# Shaping a minibinder against Nep1

The target is the ribosomal RNA small subunit methyltransferase Nep1 of *Saccharolobus solfataricus*: MHLNIILLEASLELVPKEIVNHPAVIKNAKRRNKKPEDTLLDISLHYHAMKYLENSHKRGRPDILHQALLVILTDPVIKGDIFIHTIQSKIIKVNPNMRPPKNYLRFIGLMEQLLKYGKIPINGDETLMEVTNLTLDNIVNRYDLILLSEKGEKINPEEICKLDEKWLLGIGAFPHGDFSDKILNLAKKIYSISGFPLETQQVLCRIFSACNSILGWP

The starting binder has 94 residues: GFKSKNALPAYYRKRLKQTLLEVLREIDPSLLPLVENIYIDEDDDKLWVVLKDGTIKIFNLGDGTEDNASFLSRIKSVIAAFDAEEPKWDREHQ

A model of the two together, with the target as the first chain:
């Protein structure tokens, strides 16, 4: 069993230039002794700065990515390649051996390092996460993209577990809205595993539960 | 109504900035050509004027004076209009 995963349009970015001088941003950065531009955009801190930004409804929710990575990186299902495609179109490669912090504030600090320096750890021989120079077009040249969307054709989750190495399973990691048209146009297949809209971590849990069931675990 | 989810924030972003600049004109018009960005701190009712040289001038509109209370009322009216329209738009359009 070899499951390649990409988290798509993940709500992960440093505070954008348009709002670096907004009071909510400056005040929160001061409390952490960090430059505003080095802090992670988070709606729980930056709502008043964010409410007028373009696509604000999909931004400032790094907690969604955090929960998704905790599910992916701690489940015993064998992962192939793991990528994150951010809302700002960065492609991040994730080492399957990485264990993200369970504590959200520590996770935020780690992602700030990743986005500022391009990799974690900053020093050392084993890279756990790295911001690449890849684009989505590079990704779909290497893999055939399957997208999970409530609007997709129904599929049994166990069929996802049987995909071979050419397939990349795409799951949205944003709070609201739809995949961009670019994402929709790059997908070879679009499937649905539930009649209800599910949160990112719920989708992952259902997929991994099905995969573990195939392995014979009760 | 608005045609997309981004049209409403863009309209009110522009409307709010215009109102803040009008208030600044009444407080200290000599700063207007020097403004890079202007914001209201909704937590403490302070006007933040970010200048092109990177300095920040802060005016306390929440000090209880009649002029500042009038300025703040105008600003809060724009904010309240956006807050009222945002839930209505979501219900009517998607």
């Amino acid at each position: 069993m070899h499951l390649n995963i990409i988290l798509l349009e993940a709500s992960l970015e440093l505070v954008p230039k348009e709002i670096v001088n907004h009071p909510a941003v400056i005040k929160n950065a001061k409390r952490r002794n960090k430059k505003p531009e080095d802090t992670l955009l988070d709606i729980s801190l930056h709502y008043h700065a964010m409410k007028y930004l373009e696509n604000s409804h999909k931004r400032g929710r790094p907690d969604i990515l955090h929960q998704a990575l905790l599910v992916i990186l701690t489940d015993p299902v064998i992962k192939g390649d793991i990528f994150i495609h951010t809302i700002q179109s960065k492609i991040i490669k994730v080492n399957p051996n990485m264990r993200p912090p369970k504590n959200y504030l520590r996770f935020i600090g780690l992602m700030e390092q990743l986005l500022k320096y391009g990799k974690i750890p900053i020093n050392g021989d084993e890279t756990l996460m790295e911001v690449t120079n890849l684009t989505l077009d590079n990704i779909v040249n290497r893999y055939d993209l399957i997208l999970l969307s409530e609007k997709g054709e129904k599929i049994n989750p166990e069929e996802i577990c049987k995909l071979d190495e050419k397939w990349l399973l795409g799951i949205g990691a944003f709070p609201h809205g739809d995949f961009s048209d670019k994402i929709l146009n790059l997908a070879k297949k679009i499937y649905s595993i539930s009649g209800f809209p599910l949160e990112t971590q719920q989708v992952l849990c259902r997929i991994f539960s099905a995969c573990n069931s195939i392995l014979g675990w009760p | 109504g608005f045609k997309s989810k981004n049209a409403l924030p863009a309209y009110y972003r522009k409307r709010l900035k215009q109102t803040l600049l009008e208030v600044l004109r009444e407080i200290d018009p000599s700063l207007l050509p020097l403004v890079e960005n202007i914001y209201i701190d909704e937590d403490d009712d302070k006007l933040w004027v970010v200048l092109k040289d990177g300095t920040i001038k802060i005016f306390n509109l929440g000090d209880g004076t009649e002029d500042n209370a009038s300025f703040l009322s105008r600003i809060k009216s724009v904010i309240a209009a956006f807050d009222a329209e945002e839930p209505k738009w979501d219900r009517e359009h998607q």

The site has two parts. Target residues Glu18 to Lys27 face the binder's first two strands and an adjoining loop, while target residues His48 to His57 mainly face its first and third helices. Below, target residues are always labelled as such, and all others belong to the binder.

Every structure and change in binding described here is computed, with none measured by experiment. Each mutant is compared with the parent sequence, the best design up to that point.

## The third helix and the acidic loop

The first mutant is Ile79→Glu + Phe82→Ile + Asp83→Glu. In the parent, Ile79 grazes target Lys51 and Tyr52, Phe82 rests against both, and Asp83 forms a salt bridge with the lysine. If these replacements are introduced, the predicted verdict for binding is little change. Both glutamates pair with target Lys51, but the binder shifts and loses several contacts with target Tyr52. The added attraction may offset the lost packing.

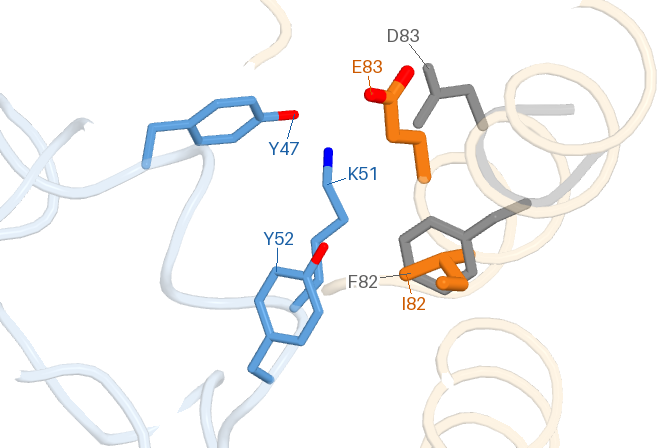
Phe82→Ile + Asp83→Glu beside target Tyr47, Lys51 and Tyr52, with old side chains gray, new ones orange and target residues blue. Dashes in these pictures mark polar contacts in a single prediction; some don't hold up in repeat predictions, and the text doesn't count them.

The binder is altered by Asp44→Gln + Phe82→Trp + Asp83→Trp, which replaces the phenylalanine and the aspartates paired with target Lys27 and Lys51. Its predicted grip is thereby greatly loosened. No reliable bound arrangement emerges, and either lost charge or added bulk could be responsible.

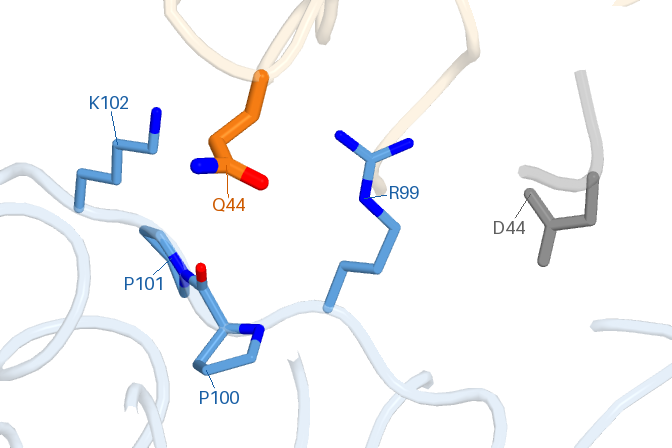
Asp44→Gln near target Arg99, Pro100, Pro101 and Lys102, with the parent overlaid on the mutant's pose.

## Arg13 and the contacts around the sheet

Arg13 lies against target Tyr52 and hydrogen-bonds to its backbone. As a variant of the parent sequence, Arg13→Val is predicted to be a far weaker binder. Its placement becomes uncertain, perhaps because valine is too short to reach the tyrosine.

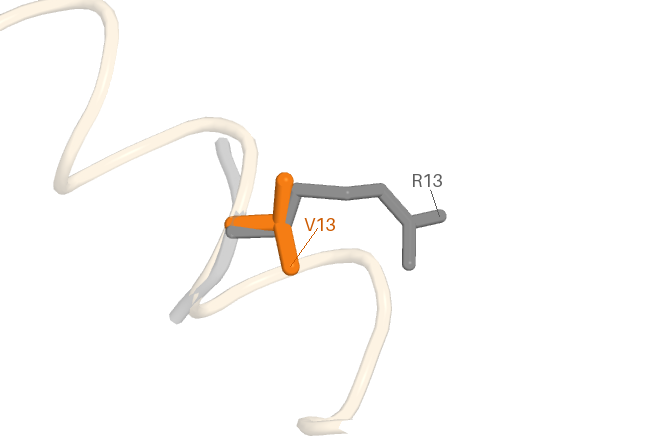
Arg13→Val, with the parent overlaid on the mutant's pose.

Arg13→Ile puts a somewhat larger hydrocarbon at the same contact. If it is introduced, the expected verdict is severe impairment. Again the complex is poorly defined. Isoleucine, like valine, branches near the backbone and lacks arginine's reach and charge.

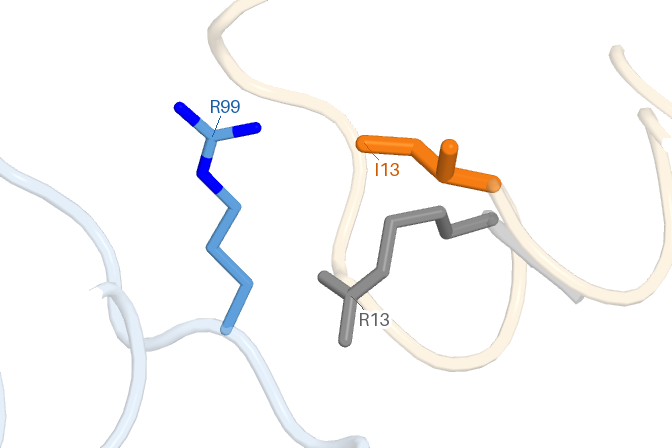
Arg13→Ile near target Arg99, with the parent overlaid on the mutant's pose.

Glu42 touches and hydrogen-bonds to target His48 and pairs with target Lys51. The binder is altered by Glu42→Leu, and its modelled grip is greatly loosened. No dependable docking remains, which suggests that a hydrocarbon cannot stand in for the carboxylate beside these polar partners.

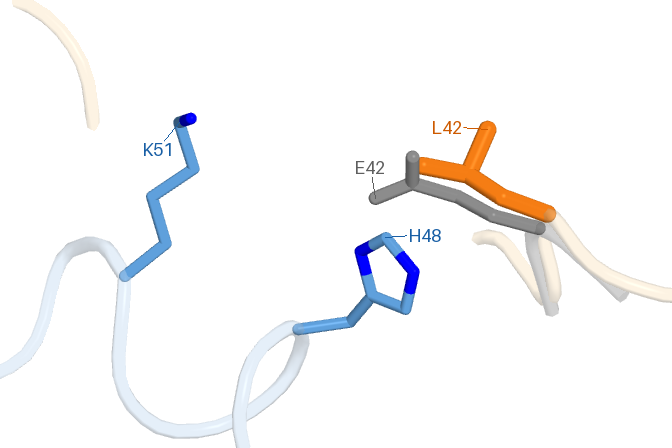
Glu42→Leu beside target His48 and Lys51.

Arg13→Tyr + Asp41→Asn + Val50→Thr changes the arginine along with two strand residues. Asp41 touches target Pro23 and pairs with target Lys27, while Val50 meets target Asn21. This variant is predicted to bind far more weakly. It has no trustworthy pose, and the loss cannot be assigned to any one replacement.

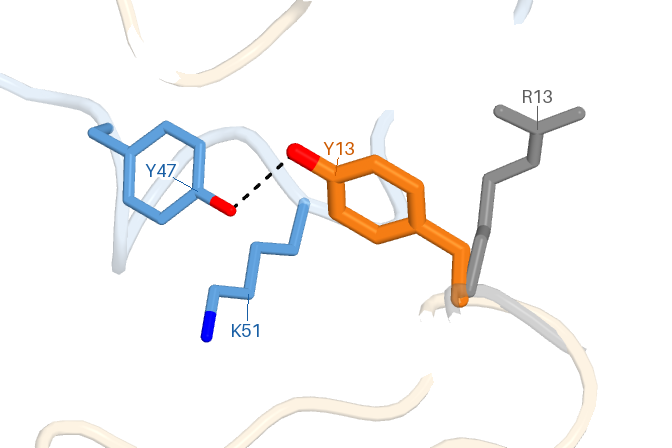
Arg13→Tyr near target Tyr47 and Lys51, with the parent overlaid on the mutant's pose.

Pro9 touches target Tyr52, and Trp48 covers target Pro23 and Ile26. If Pro9→Val + Glu42→Gln + Trp48→Leu is introduced, the computed verdict is severe impairment. The binder cannot be placed with confidence. Losing the glutamate's charge and losing the broad indole ring are both plausible causes.

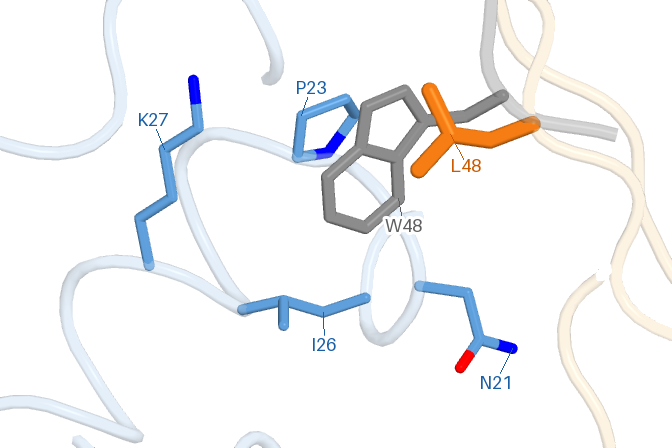
Trp48→Leu beside target Asn21, Pro23, Ile26 and Lys27.

The binder is next altered by Asn6→Tyr + Arg13→Val + Phe82→Asp. Asn6 touches target Glu54 and hydrogen-bonds to target Asn55, and the other two contact target Tyr52. The predicted grip is much looser, with no settled pose. Arg13→Val does this alone, so little is learned about its companions.

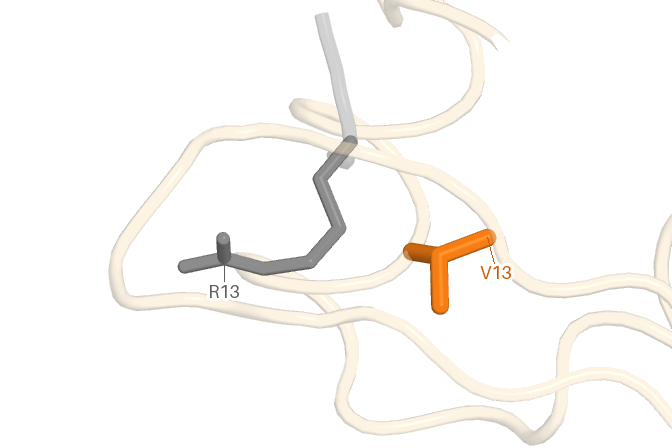
Arg13→Val in the triple mutant, with the parent overlaid on that mutant's pose.

## The helical face

Tyr12 leans on target Tyr52. As a variant of the still unchanged parent sequence, Tyr12→Ala is a stronger predicted binder, and it is carried forward. Alanine makes no lasting contact, but the binder shifts and Arg13 settles against target Lys51, Leu53 and Glu54. This repositioning may outweigh the loss of the Pro9 contact, the Asp44 salt bridge and Arg13's hydrogen bond to the target backbone.

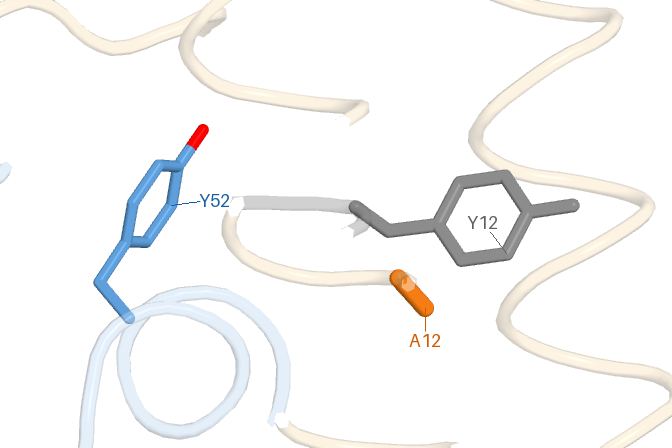
Tyr12→Ala beside target Tyr52.

His93, at the end of the third helix, only brushes target Ser44. If His93→Asn is introduced, the expected verdict is essentially no change, and the parent stands. Asparagine meets target Arg61, Pro175 and His176, hydrogen-bonding to the last, while Arg91 loses a hydrogen bond to target Tyr47. The gains and losses may cancel.

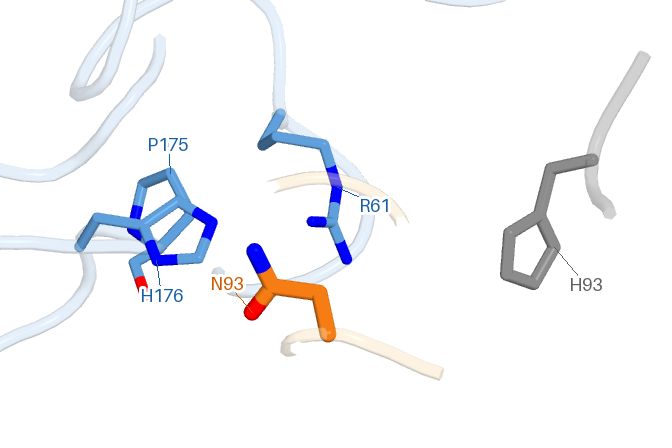
His93→Asn near target Arg61, Pro175 and His176, with the parent overlaid on the mutant's pose.

In this parent, Phe82 contacts only target Lys51. The binder is altered by Phe82→Thr, and its computed grip is thereby sharply loosened. No convincing complex is found. Small, branched threonine may support both the interface and its own helix poorly.

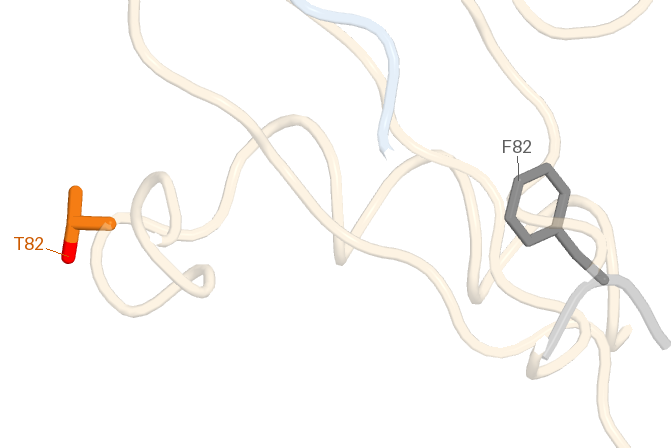
Phe82→Thr, with the parent overlaid on the mutant's pose.

Pro9→Lys + Ala12→Tyr + Ala69→Ser replaces three residues with no persistent target contact. This variant is predicted to be a stronger binder and becomes the parent sequence. The binder shifts again: Lys9 and the restored Tyr12 lie against target Tyr52, Lys9 hydrogen-bonds to target Ser56, and Asn6 regains its bonds to target Asn55. Arg13 gives up its added packing, and Ser69 stays clear of the target. Lysine's long stem and polar tip seem well suited here, although its contribution is not isolated.

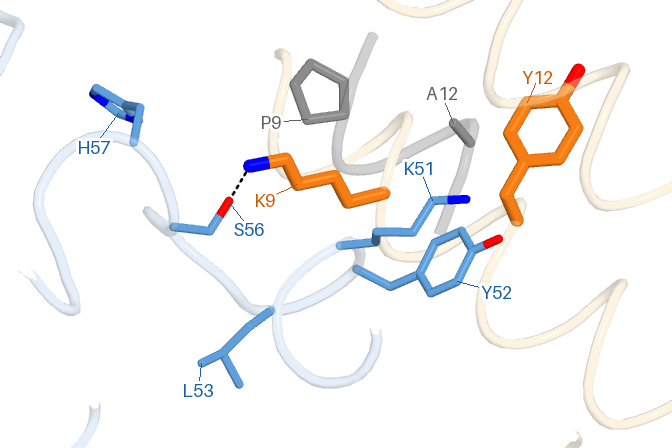
Pro9→Lys + Ala12→Tyr beside target Lys51, Tyr52, Leu53, Ser56 and His57.

## The first strand and the neighbours of target Tyr52

Tyr39 lies along target Asn21, His22 and Pro23 and hydrogen-bonds to the backbone of target Glu18. If Tyr39→Trp is introduced, the predicted verdict is improvement, and the replacement is kept. Tryptophan extends the packing to target Ile19 and trades the old hydrogen bond for bonds to the backbone and side chain of target Asn21. Its larger ring probably covers this loop more fully.

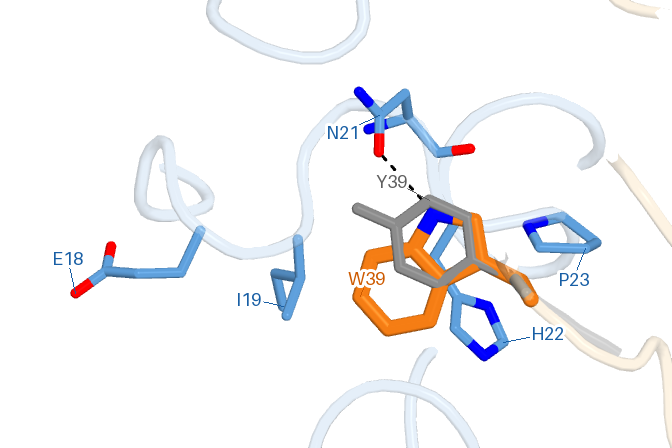
Tyr39→Trp beside target Glu18, Ile19, Asn21, His22 and Pro23.

Phe82 now touches both target Lys51 and Tyr52. The binder is altered by Phe82→Asn, and its modelled grip stays about as it was, so phenylalanine remains. Asparagine touches and hydrogen-bonds to target Tyr52, while Trp39 loses some contact with target Asn21. The new bond may compensate for the missing ring. Threonine was tried in a different parent, so the two results are not directly comparable.

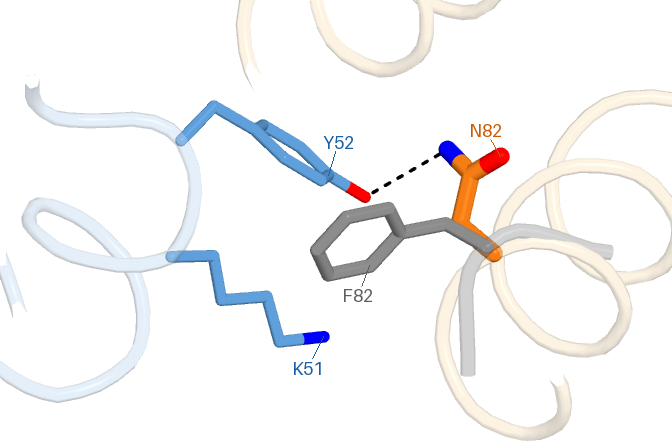
Phe82→Asn beside target Lys51 and Tyr52.

In Lys9→Tyr + Val23→Ile + Ser77→Glu, only the lysine starts with steady contacts, to target Tyr52 and Ser56. This variant is expected to be a far weaker binder. Tyr9 merely skims the surface, Tyr12 leaves target Tyr52, and Asn6 exchanges its bonds to target Asn55 for one to target Glu54. A rigid ring at position 9 may fit badly, though the other replacements could act indirectly.

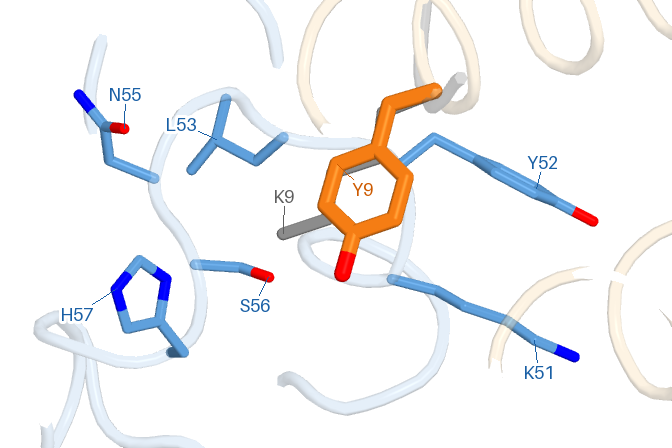
Lys9→Tyr near target Lys51, Tyr52, Asn55 and Ser56.

Trp39 spans target Ile19 and Asn21 to Pro23, hydrogen-bonding to the asparagine. If Trp39→Phe is introduced, the computed verdict is little change, and tryptophan stays. Phenylalanine keeps the packing on target Asn21, His22 and Pro23 without those bonds, while Lys9 gains one to target His57. Aromatic coverage may therefore matter more than the indole's hydrogen bonds, though the contacts do not explain why tyrosine fares less well.

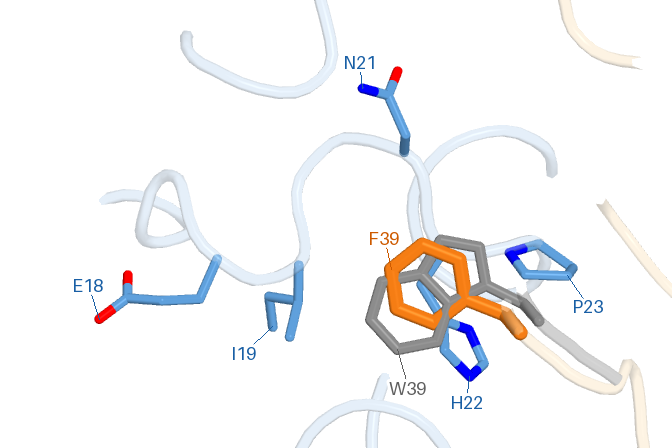
Trp39→Phe beside target Glu18, Ile19, Asn21, His22 and Pro23.

The binder is altered by Trp39→Ser + Asp41→Trp + Val50→His, at residues that together contact the target from Ile19 to Lys27. Its predicted grip is thereby greatly loosened. No well-defined complex remains, and the missing ring, the lost salt bridge and crowding could each contribute.

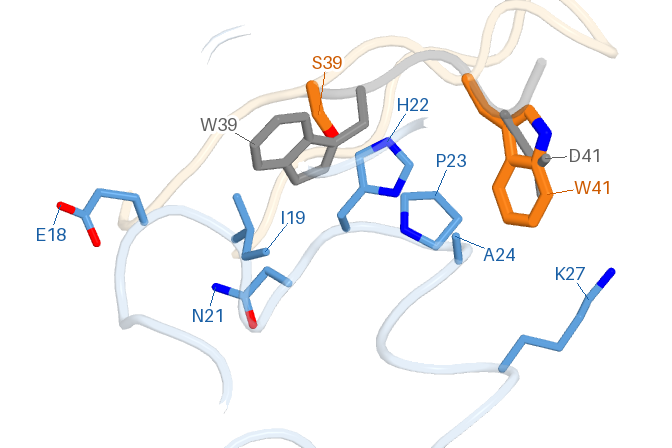
Trp39→Ser + Asp41→Trp near target Ile19, Asn21, His22, Pro23 and Lys27.

## The interface as a whole

The best design carries Pro9→Lys + Tyr39→Trp + Ala69→Ser: GFKSKNALKAYYRKRLKQTLLEVLREIDPSLLPLVENIWIDEDDDKLWVVLKDGTIKIFNLGDGTEDNSSFLSRIKSVIAAFDAEEPKWDREHQ

It is predicted to bind far better than the starting binder, and its interface is modelled with confidence.

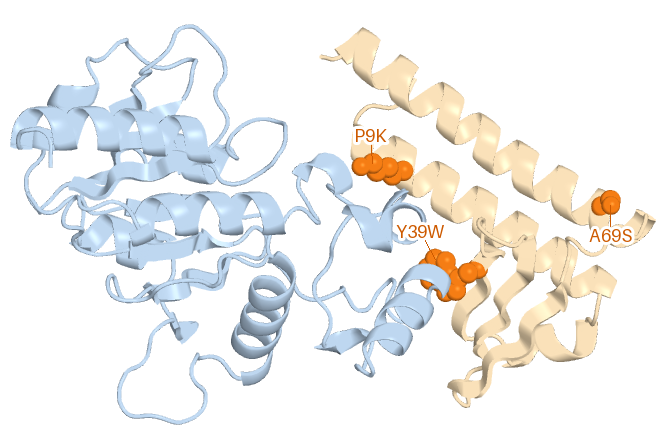
The final complex, with the target pale blue, the binder pale orange and side chains that differ from the start as orange spheres.

The predictions favor surrounding target Tyr52 with long or aromatic side chains: Lys9, Tyr12, Arg13, Leu16 and Phe82. Polar groups secure the edge, with Asn6 bonding to target Asn55 and Lys9 to target Ser56. Positions 12 and 82 allow some latitude, accepting alanine and asparagine respectively in particular parents.

Around target Pro23, they favor tryptophan or phenylalanine at position 39, with Trp48 and Val50 alongside. The best design also keeps acids facing the target's lysines, Asp41 and Asp44 at target Lys27 and Asp83 at target Lys51, as well as Glu42 against target His48.

The clearest replacements to avoid are valine or isoleucine at 13, leucine at 42 and, at least alongside Ala12, threonine at 82. Tyrosine at 9, loss of the rings at 39 or 48, and removal of the interface aspartates also look unfavorable, but only on the evidence of combined replacements.